# A minibinder at the surface of a MEKHLA domain

An arginine projects from a helix of the target, a bacterial MEKHLA domain-containing protein. In the starting complex it met a methionine, an aspartate and a tyrosine of a 63-residue, three-helix minibinder. The structures and binding effects described here were all computed by a predictive model, and none was measured.

Target sequence: MIDPGFHALLTSCHLRLVGTPLGRPEATGEWLYEDAPFGLLAHDASPDPLFTYANRIAQRCFEYGWEEFVGMPSRLSALPGGRESRQELLDAVARDGYATGYRGLRVAKSGRRFWVEDLTMWNLLGADGALVGQAAAFHRWRDA

Starting binder: RPPNYTMDEIDRLLAEAKERLGLTYYGRYFMRAIYESLLERVENPDIRAYLREMLERFARYER

A model of the two together, with the target as the first chain:
Amino acid sequence: MIDPGFHALLTSCHLRLVGTPLGRPEATGEWLYEDAPFGLLAHDASPDPLFTYANRIAQRCFEYGWEEFVGMPSRLSALPGGRESRQELLDAVARDGYATGYRGLRVAKSGRRFWVEDLTMWNLLGADGALVGQAAAFHRWRDA
Amino acid sequence: RPPNYTMDEIDRLLAEAKERLGLTYYGRYFMRAIYESLLERVENPDIRAYLREMLERFARYER
């Protein structure tokens, strides 16, 4: 669940690419997972990415626990009509390093539709600079 | 060369299999059943390769 190397990857890439601390200076992995006032997600770098991380807020919003969330194709969290727009965001982030201010419609496990808003997405880069995934923090959410 | 399918086609197949199996959401455990069901029905070799790759990736999460 909480991998110190993974949380360091989240925070260092956010600082490097977005230019600000993720949430707060020196945010710990535990704080990001349990206490951060935003939803936090990550997926791998494959052509059809699978979720690799979801913090408590993300799990509550999407209604998936960790065991079902991690390993699920991340595109399936968006409604079918919104998947192309989401893919355009992912491609832009892969190219440009990050994006901010995104708003998108998502679907929870129950079928409940909700907006993620004020979303920042950024690349996760390994030690050799290789893209190993992307992360997103959504700072607002509301039922559709 | 790009594969002979689109993600929209994949998504339609996933939705059809989910309905056929009586499933109501796309959780990790349900995705395995969906992909396995599709391998029994789909003939397109590029889609079959996609399905096998996804099943291989899910095996890594079951340890």

That arginine, Arg75, faced binder helix 1, as did the target's Leu76 and Arg83. The binder's following loop and helix 2 lay along the target from Tyr64 to Leu76, and helix 3 covered the target's Leu50 and nearby aspartates. Each variant was made by mutating the incumbent, the best binder design up to that point.

## The loop after helix 1

The loop mutation Y25G was predicted to bind more tightly, and this variant became the incumbent. Binder Tyr25 had rested against the target's Tyr64, Glu68 and Lys109 and hydrogen-bonded to Glu68, whereas glycine only grazed Tyr64 and Lys109. Lost contacts do not explain a gain, but glycine's small size and backbone freedom may have let the loop settle more comfortably.

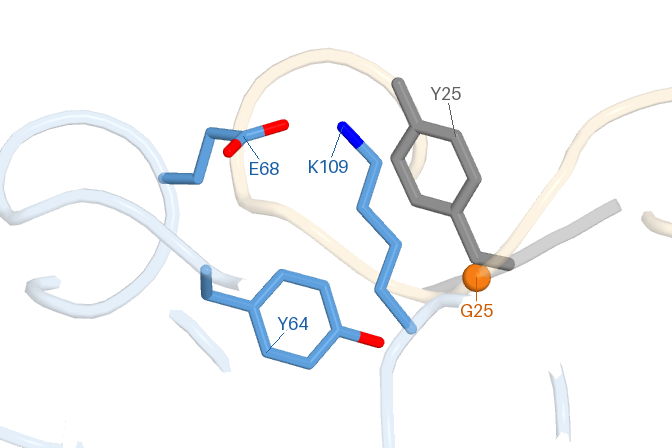
Y25G beside target Tyr64, Glu68 and Lys109, with the old side chain in gray, the new residue in orange and target residues in blue. Dashes in these pictures mark polar contacts in a single prediction; only those that persist from model to model count as bonds in the text.

Next door, T24S was computed to be unfavorable and was dropped. Binder Thr24 had lightly touched the target's Lys109 and Ser110, and serine reached only Lys109. Both residues carry a hydroxyl, so threonine's methyl group may have supplied a little packing or steadied the loop.

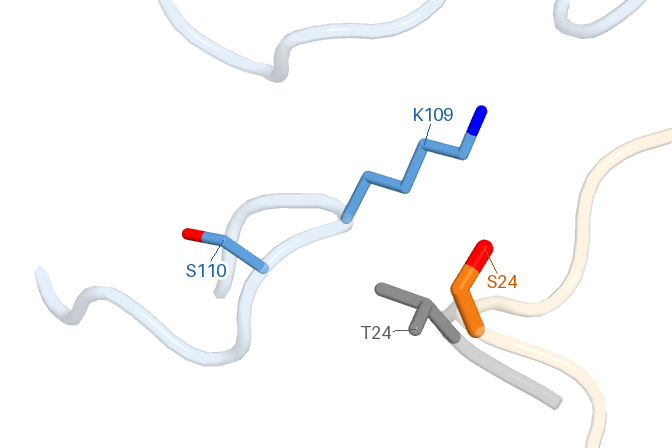
T24S beside target Lys109 and Ser110.

## Helix 3 and the target's aspartates

The helix 3 variant M54R was predicted to bind far more weakly. Binder Met54 had made glancing contact with the target's Asp48, Leu50 and Pro73, and with arginine there the binder could not be placed reliably. Despite the nearby aspartate, a long, charged side chain probably fitted poorly between leucine and proline.

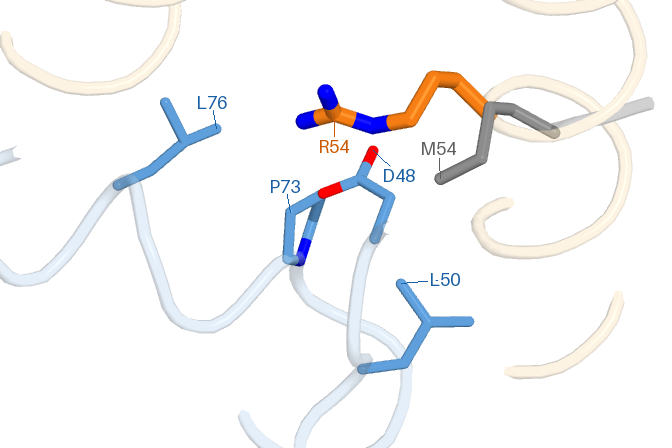
M54R overlaid on the incumbent's pose, with target Asp48, Leu50, Pro73 and Leu76.

One turn along, R57A left predicted binding essentially unchanged, and the incumbent stayed. Binder Arg57 had formed a salt bridge with the target's Asp44, hydrogen-bonded to Ser46 and the Asp48 backbone, and leaned on Leu50. Alanine merely brushed Leu50, but binder Tyr61 gained a hydrogen bond to target Asp44 and packing against Leu50 and Thr52, which may have compensated.

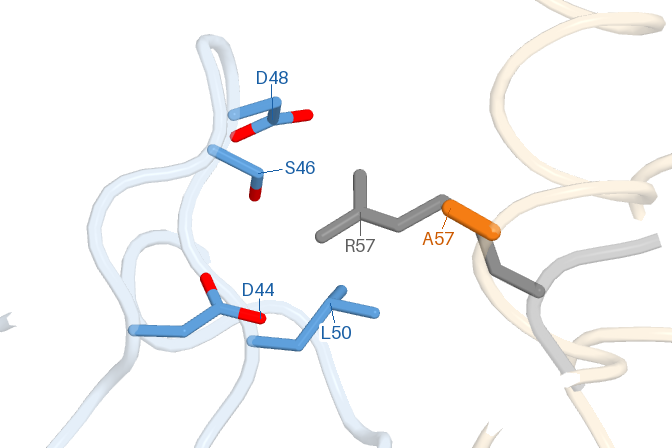
R57A with target Asp44, Ser46, Asp48 and Leu50.

## The arginine pair and the neighboring leucine

Combining D11T in helix 1 with G25Y in the loop was computed to be strongly unfavorable. Binder Asp11 had formed salt bridges with the target's Arg75 and Arg83, and Gly25 had lain lightly against target Tyr64 and Lys109. The variant, which had no dependable binding mode, both removed a charge and restored the less favored tyrosine, so the blame could not be apportioned.

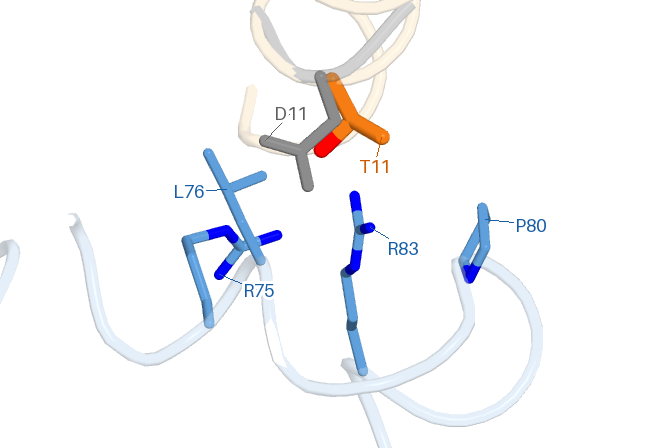
D11T overlaid on the incumbent's pose, with target Arg75, Leu76, Pro80 and Arg83.

A variant carrying D11I and the helix 2 mutation Y35F was predicted to bind far worse. No convincing complex emerged. Isoleucine offered the target's arginines no polar partner, while phenylalanine removed the hydroxyl from a residue that had only skimmed target Pro73. The lost charge seemed the likelier cause, although neither mutation was tested alone.

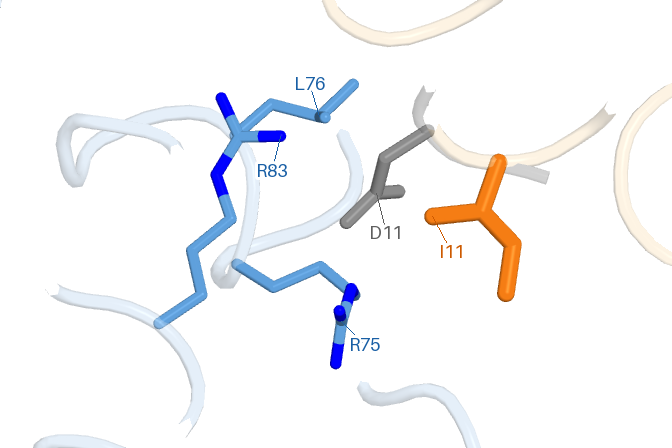
D11I overlaid on the incumbent's pose, with target Arg75, Leu76 and Arg83.

With Y26W in the loop, the design was predicted to bind much more weakly. Binder Tyr26 had nestled against the target's Met72 and Leu76, its backbone hydrogen-bonded to target Tyr64. Tryptophan left the binder's placement uncertain, suggesting that its larger ring system did not fit this space.

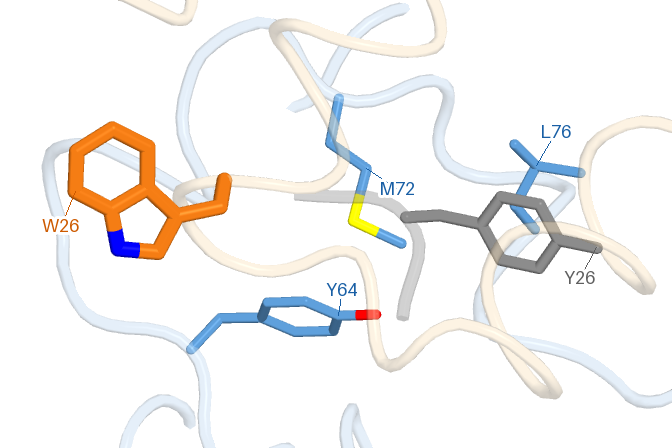
Y26W overlaid on the incumbent's pose, with target Tyr64, Met72 and Leu76.

Near the start of helix 1, M7D was computed to be unfavorable. Binder Met7 had lain against the target's Arg75, but aspartate made no lasting target contact, and binder Arg28 shifted its packing from target Gly71 to Glu67. An acid can look attractive beside an arginine, yet this one was probably too short to reach.

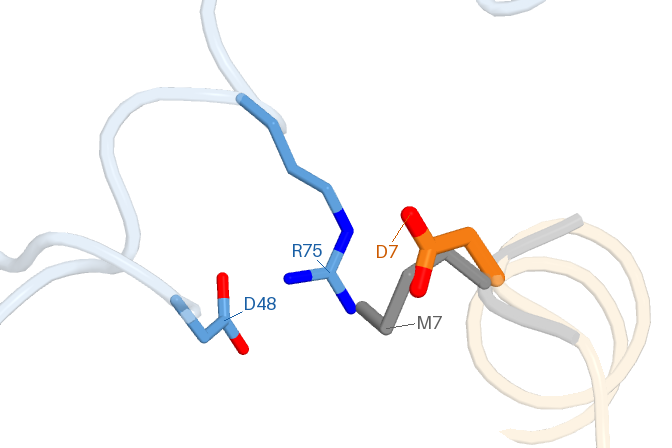
M7D with target Asp48 and Arg75.

The single mutation D11S was predicted to bind worse. Serine replaced the salt bridges to the target's Arg75 and Arg83 with hydrogen bonds. Elsewhere, binder Arg28 gained packing on target Val70 and binder Tyr61 on target Leu50, while binder Phe58 lost its hold on target Gly71. A neutral hydroxyl appeared to be only a partial substitute for a carboxylate.

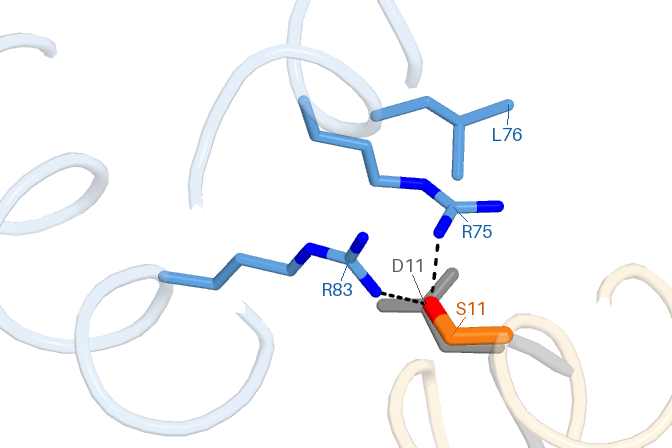
D11S with target Arg75, Leu76 and Arg83.

At the same position, D11A was computed to be highly unfavorable. Alanine's side chain could offer the target's arginines neither charge nor hydrogen bonds, and no reliable complex was obtained. This isolated the importance of binder Asp11, which stayed. Threonine's hydroxyl had not preserved a binding mode as serine's did, perhaps because of its branching or the accompanying G25Y.

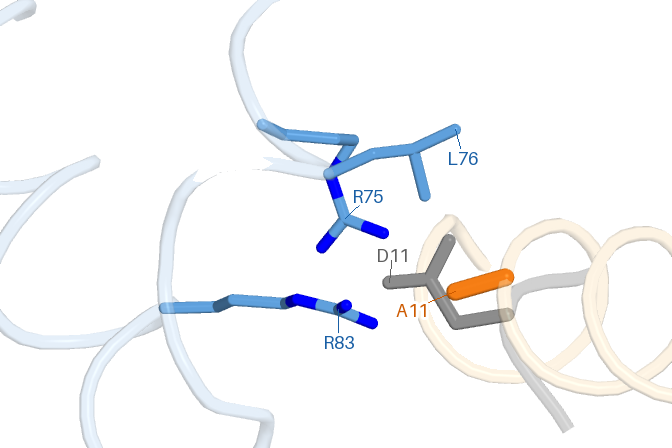
D11A with target Arg75, Leu76 and Arg83.

## Packing along the loop and helices

Together, Y26V in the loop and R57H in helix 3 were predicted to bind more weakly. Valine kept the backbone hydrogen bond to the target's Tyr64 and still touched Met72 and Leu76. Histidine retained packing on target Leu50 but lost arginine's polar contacts, and binder Tyr61 again engaged target Asp44, Leu50 and Thr52. Since Arg57 had been dispensable, the missing tyrosine ring was a plausible cause, though histidine may have carried its own cost.

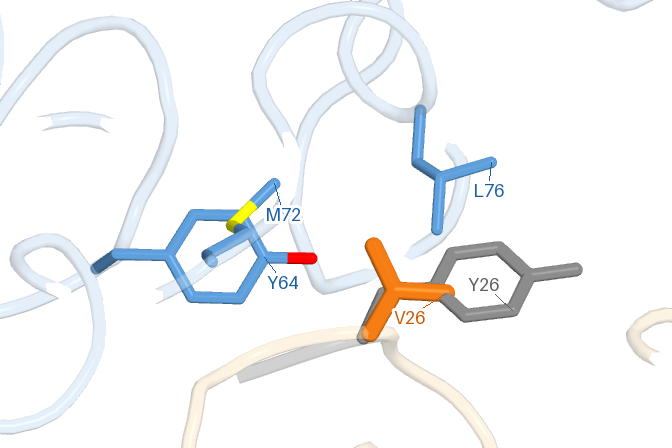
Y26V with target Tyr64, Met72 and Leu76.

The helix 3 variant F58M was predicted to bind far more tightly and became the incumbent. Binder Phe58 had pressed against the target's Leu50 and Gly71, which methionine touched only lightly. The contacts did not account for so large a gain. A flexible side chain may have suited this surface better than a rigid ring.

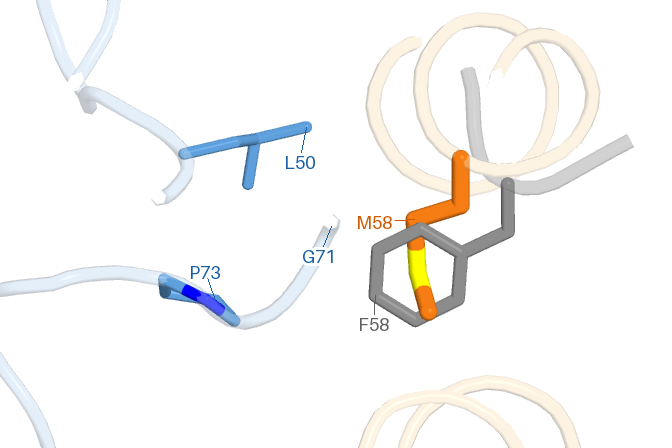
F58M with target Leu50, Gly71 and Pro73.

Repeated on this incumbent, M7D was predicted to bind worse. The aspartate barely reached the target's Arg75, against which methionine had packed. Agreement across both backgrounds supported the inference that reach and packing mattered more here than a complementary charge.

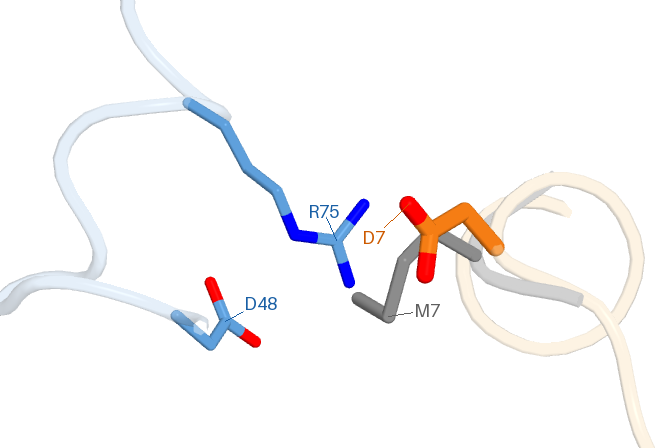
M7D with target Asp48 and Arg75.

Pairing R57A with Y61K, near the end of helix 3, was computed to be strongly unfavorable. Alanine had no persistent target contact, and lysine exchanged tyrosine's packing on the target's Thr52, Val70 and Gly71 for a salt bridge with Asp44. The binder shifted, losing hydrogen bonds from its Gly25 and Arg28 to the backbones of target Lys109 and Val70, respectively. Because R57A alone had earlier been neutral, the loss of the ring probably mattered, perhaps especially when Arg57 was absent.

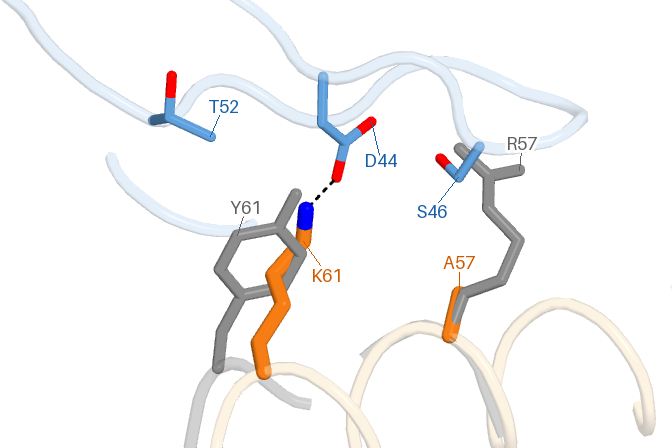
Y61K and R57A with target Asp44, Ser46 and Thr52, the old binder overlaid on the new pose.

## Helix 2 and the loop leading into it

The helix 2 variant F30N was predicted to bind better and was carried forward. Neither phenylalanine nor asparagine kept contact with the target, so the interface offered no direct explanation. An indirect effect on the helix or the adjoining loop was possible.

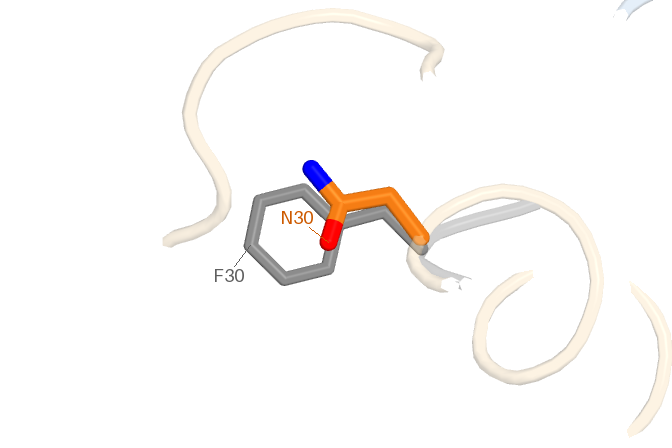
F30N, with no target residue near enough to be drawn.

With both G25M and G27Y in the loop, the design was predicted to bind far more weakly. In the incumbent, Gly25 shared a backbone-to-backbone hydrogen bond with the target's Lys109, and Gly27 just touched target Tyr64, Glu68 and Met72. The variant could not be positioned with confidence. Bulky side chains may have crowded the loop, consistent with the earlier preference for glycine at position 25, but the two effects were not separated.

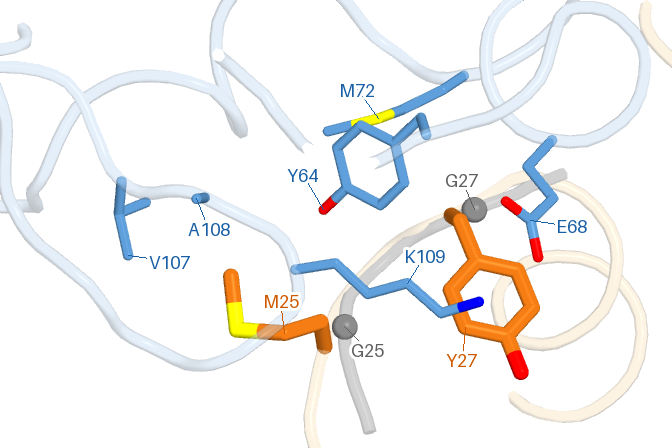
G25M and G27Y with target Tyr64, Glu68, Met72, Val107, Ala108 and Lys109.

Between those glycines, Y26G was computed to be unfavorable. The backbone hydrogen bond to the target's Tyr64 survived, but packing on Leu76 disappeared, as did that of binder Thr24 on target Lys109. Binder Tyr50 and Met54 gained packing on target Asp48 and Pro73, respectively, evidently without making up the difference. Taken with the tryptophan and valine variants, this suggested that tyrosine was about the size the site accommodated best.

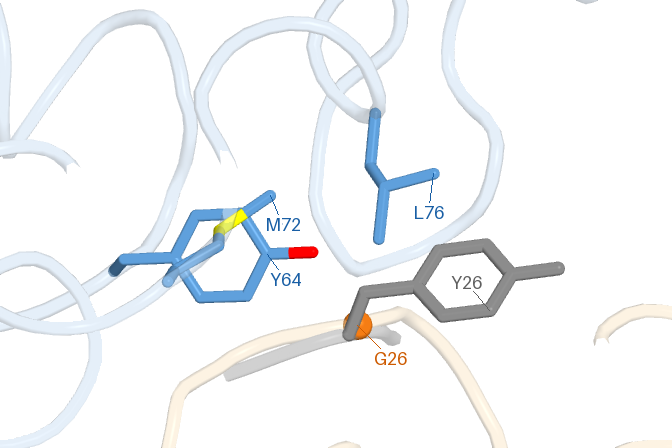
Y26G with target Tyr64, Met72 and Leu76.

## The charged patches opposite helices 1 and 3

The variant combining L14E in helix 1 with R57A in helix 3 was predicted to bind more tightly, and both mutations were kept. Binder Leu14 had rested on the target's Leu76, whereas glutamate formed a salt bridge with Arg75. Alanine gave up arginine's polar contacts and only grazed target Leu50. Binder Asp11, Tyr50 and Met54 gained packing on target Arg83, Asp48 and Pro73, respectively. The new salt bridge was a plausible source of the gain, but L14E was never tested alone, and R57A had been neutral in a different background.

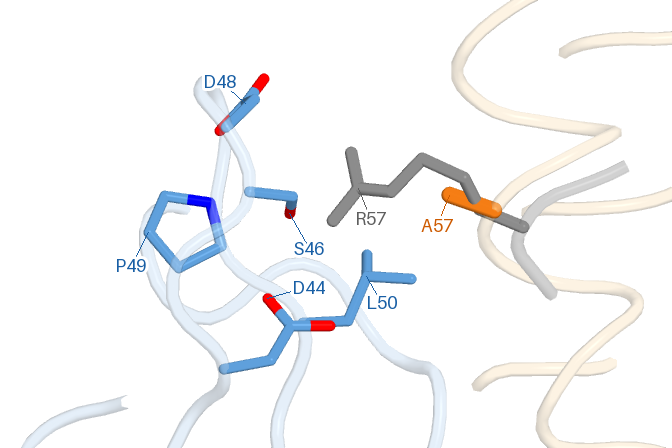
R57A with target Asp44, Ser46, Asp48, Pro49 and Leu50.

## The interface as a whole

The best design carried L14E, Y25G, F30N, R57A and F58M. It was predicted to bind far better than the starting binder, and its interface was modelled with confidence.

Final binder: RPPNYTMDEIDRLEAEAKERLGLTGYGRYNMRAIYESLLERVENPDIRAYLREMLEAMARYER

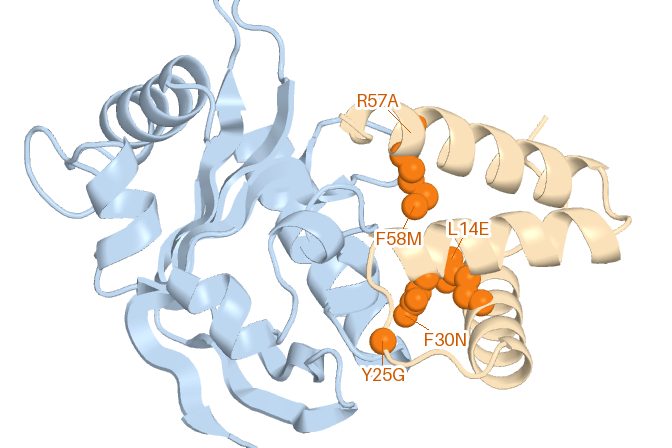
The final complex, with the target in pale blue, the binder in pale orange and the side chains that differ from the start as orange spheres.

The predictions favored acidic side chains within reach of the target's Arg75 and Arg83: aspartate at binder position 11 and probably glutamate at 14. Around them, they favored methionine at binder positions 7, 54 and 58, tyrosine at 26 against target Leu76, and probably tyrosine at 61 over target Leu50, Thr52, Val70 and Gly71. The binder's loop did best with threonine at 24 and glycine at 25, and possibly at 27. Asparagine was preferred to phenylalanine at 30, and position 57 did not need arginine.

Other binder residues contributed contacts but were never varied. Arg28 and Tyr29 engaged the target loop around Glu67, Met31 covered target Pro73 and Leu76, and Tyr50 hydrogen-bonded to target Asp48 and Arg75.

The predictions disfavored neutralizing the binder's Asp11, crowding its loop, and enlarging or removing the ring at position 26. They also argued against adding a charge merely because an opposite one lay nearby, as with aspartate at 7, arginine at 54 and, alongside R57A, lysine at 61.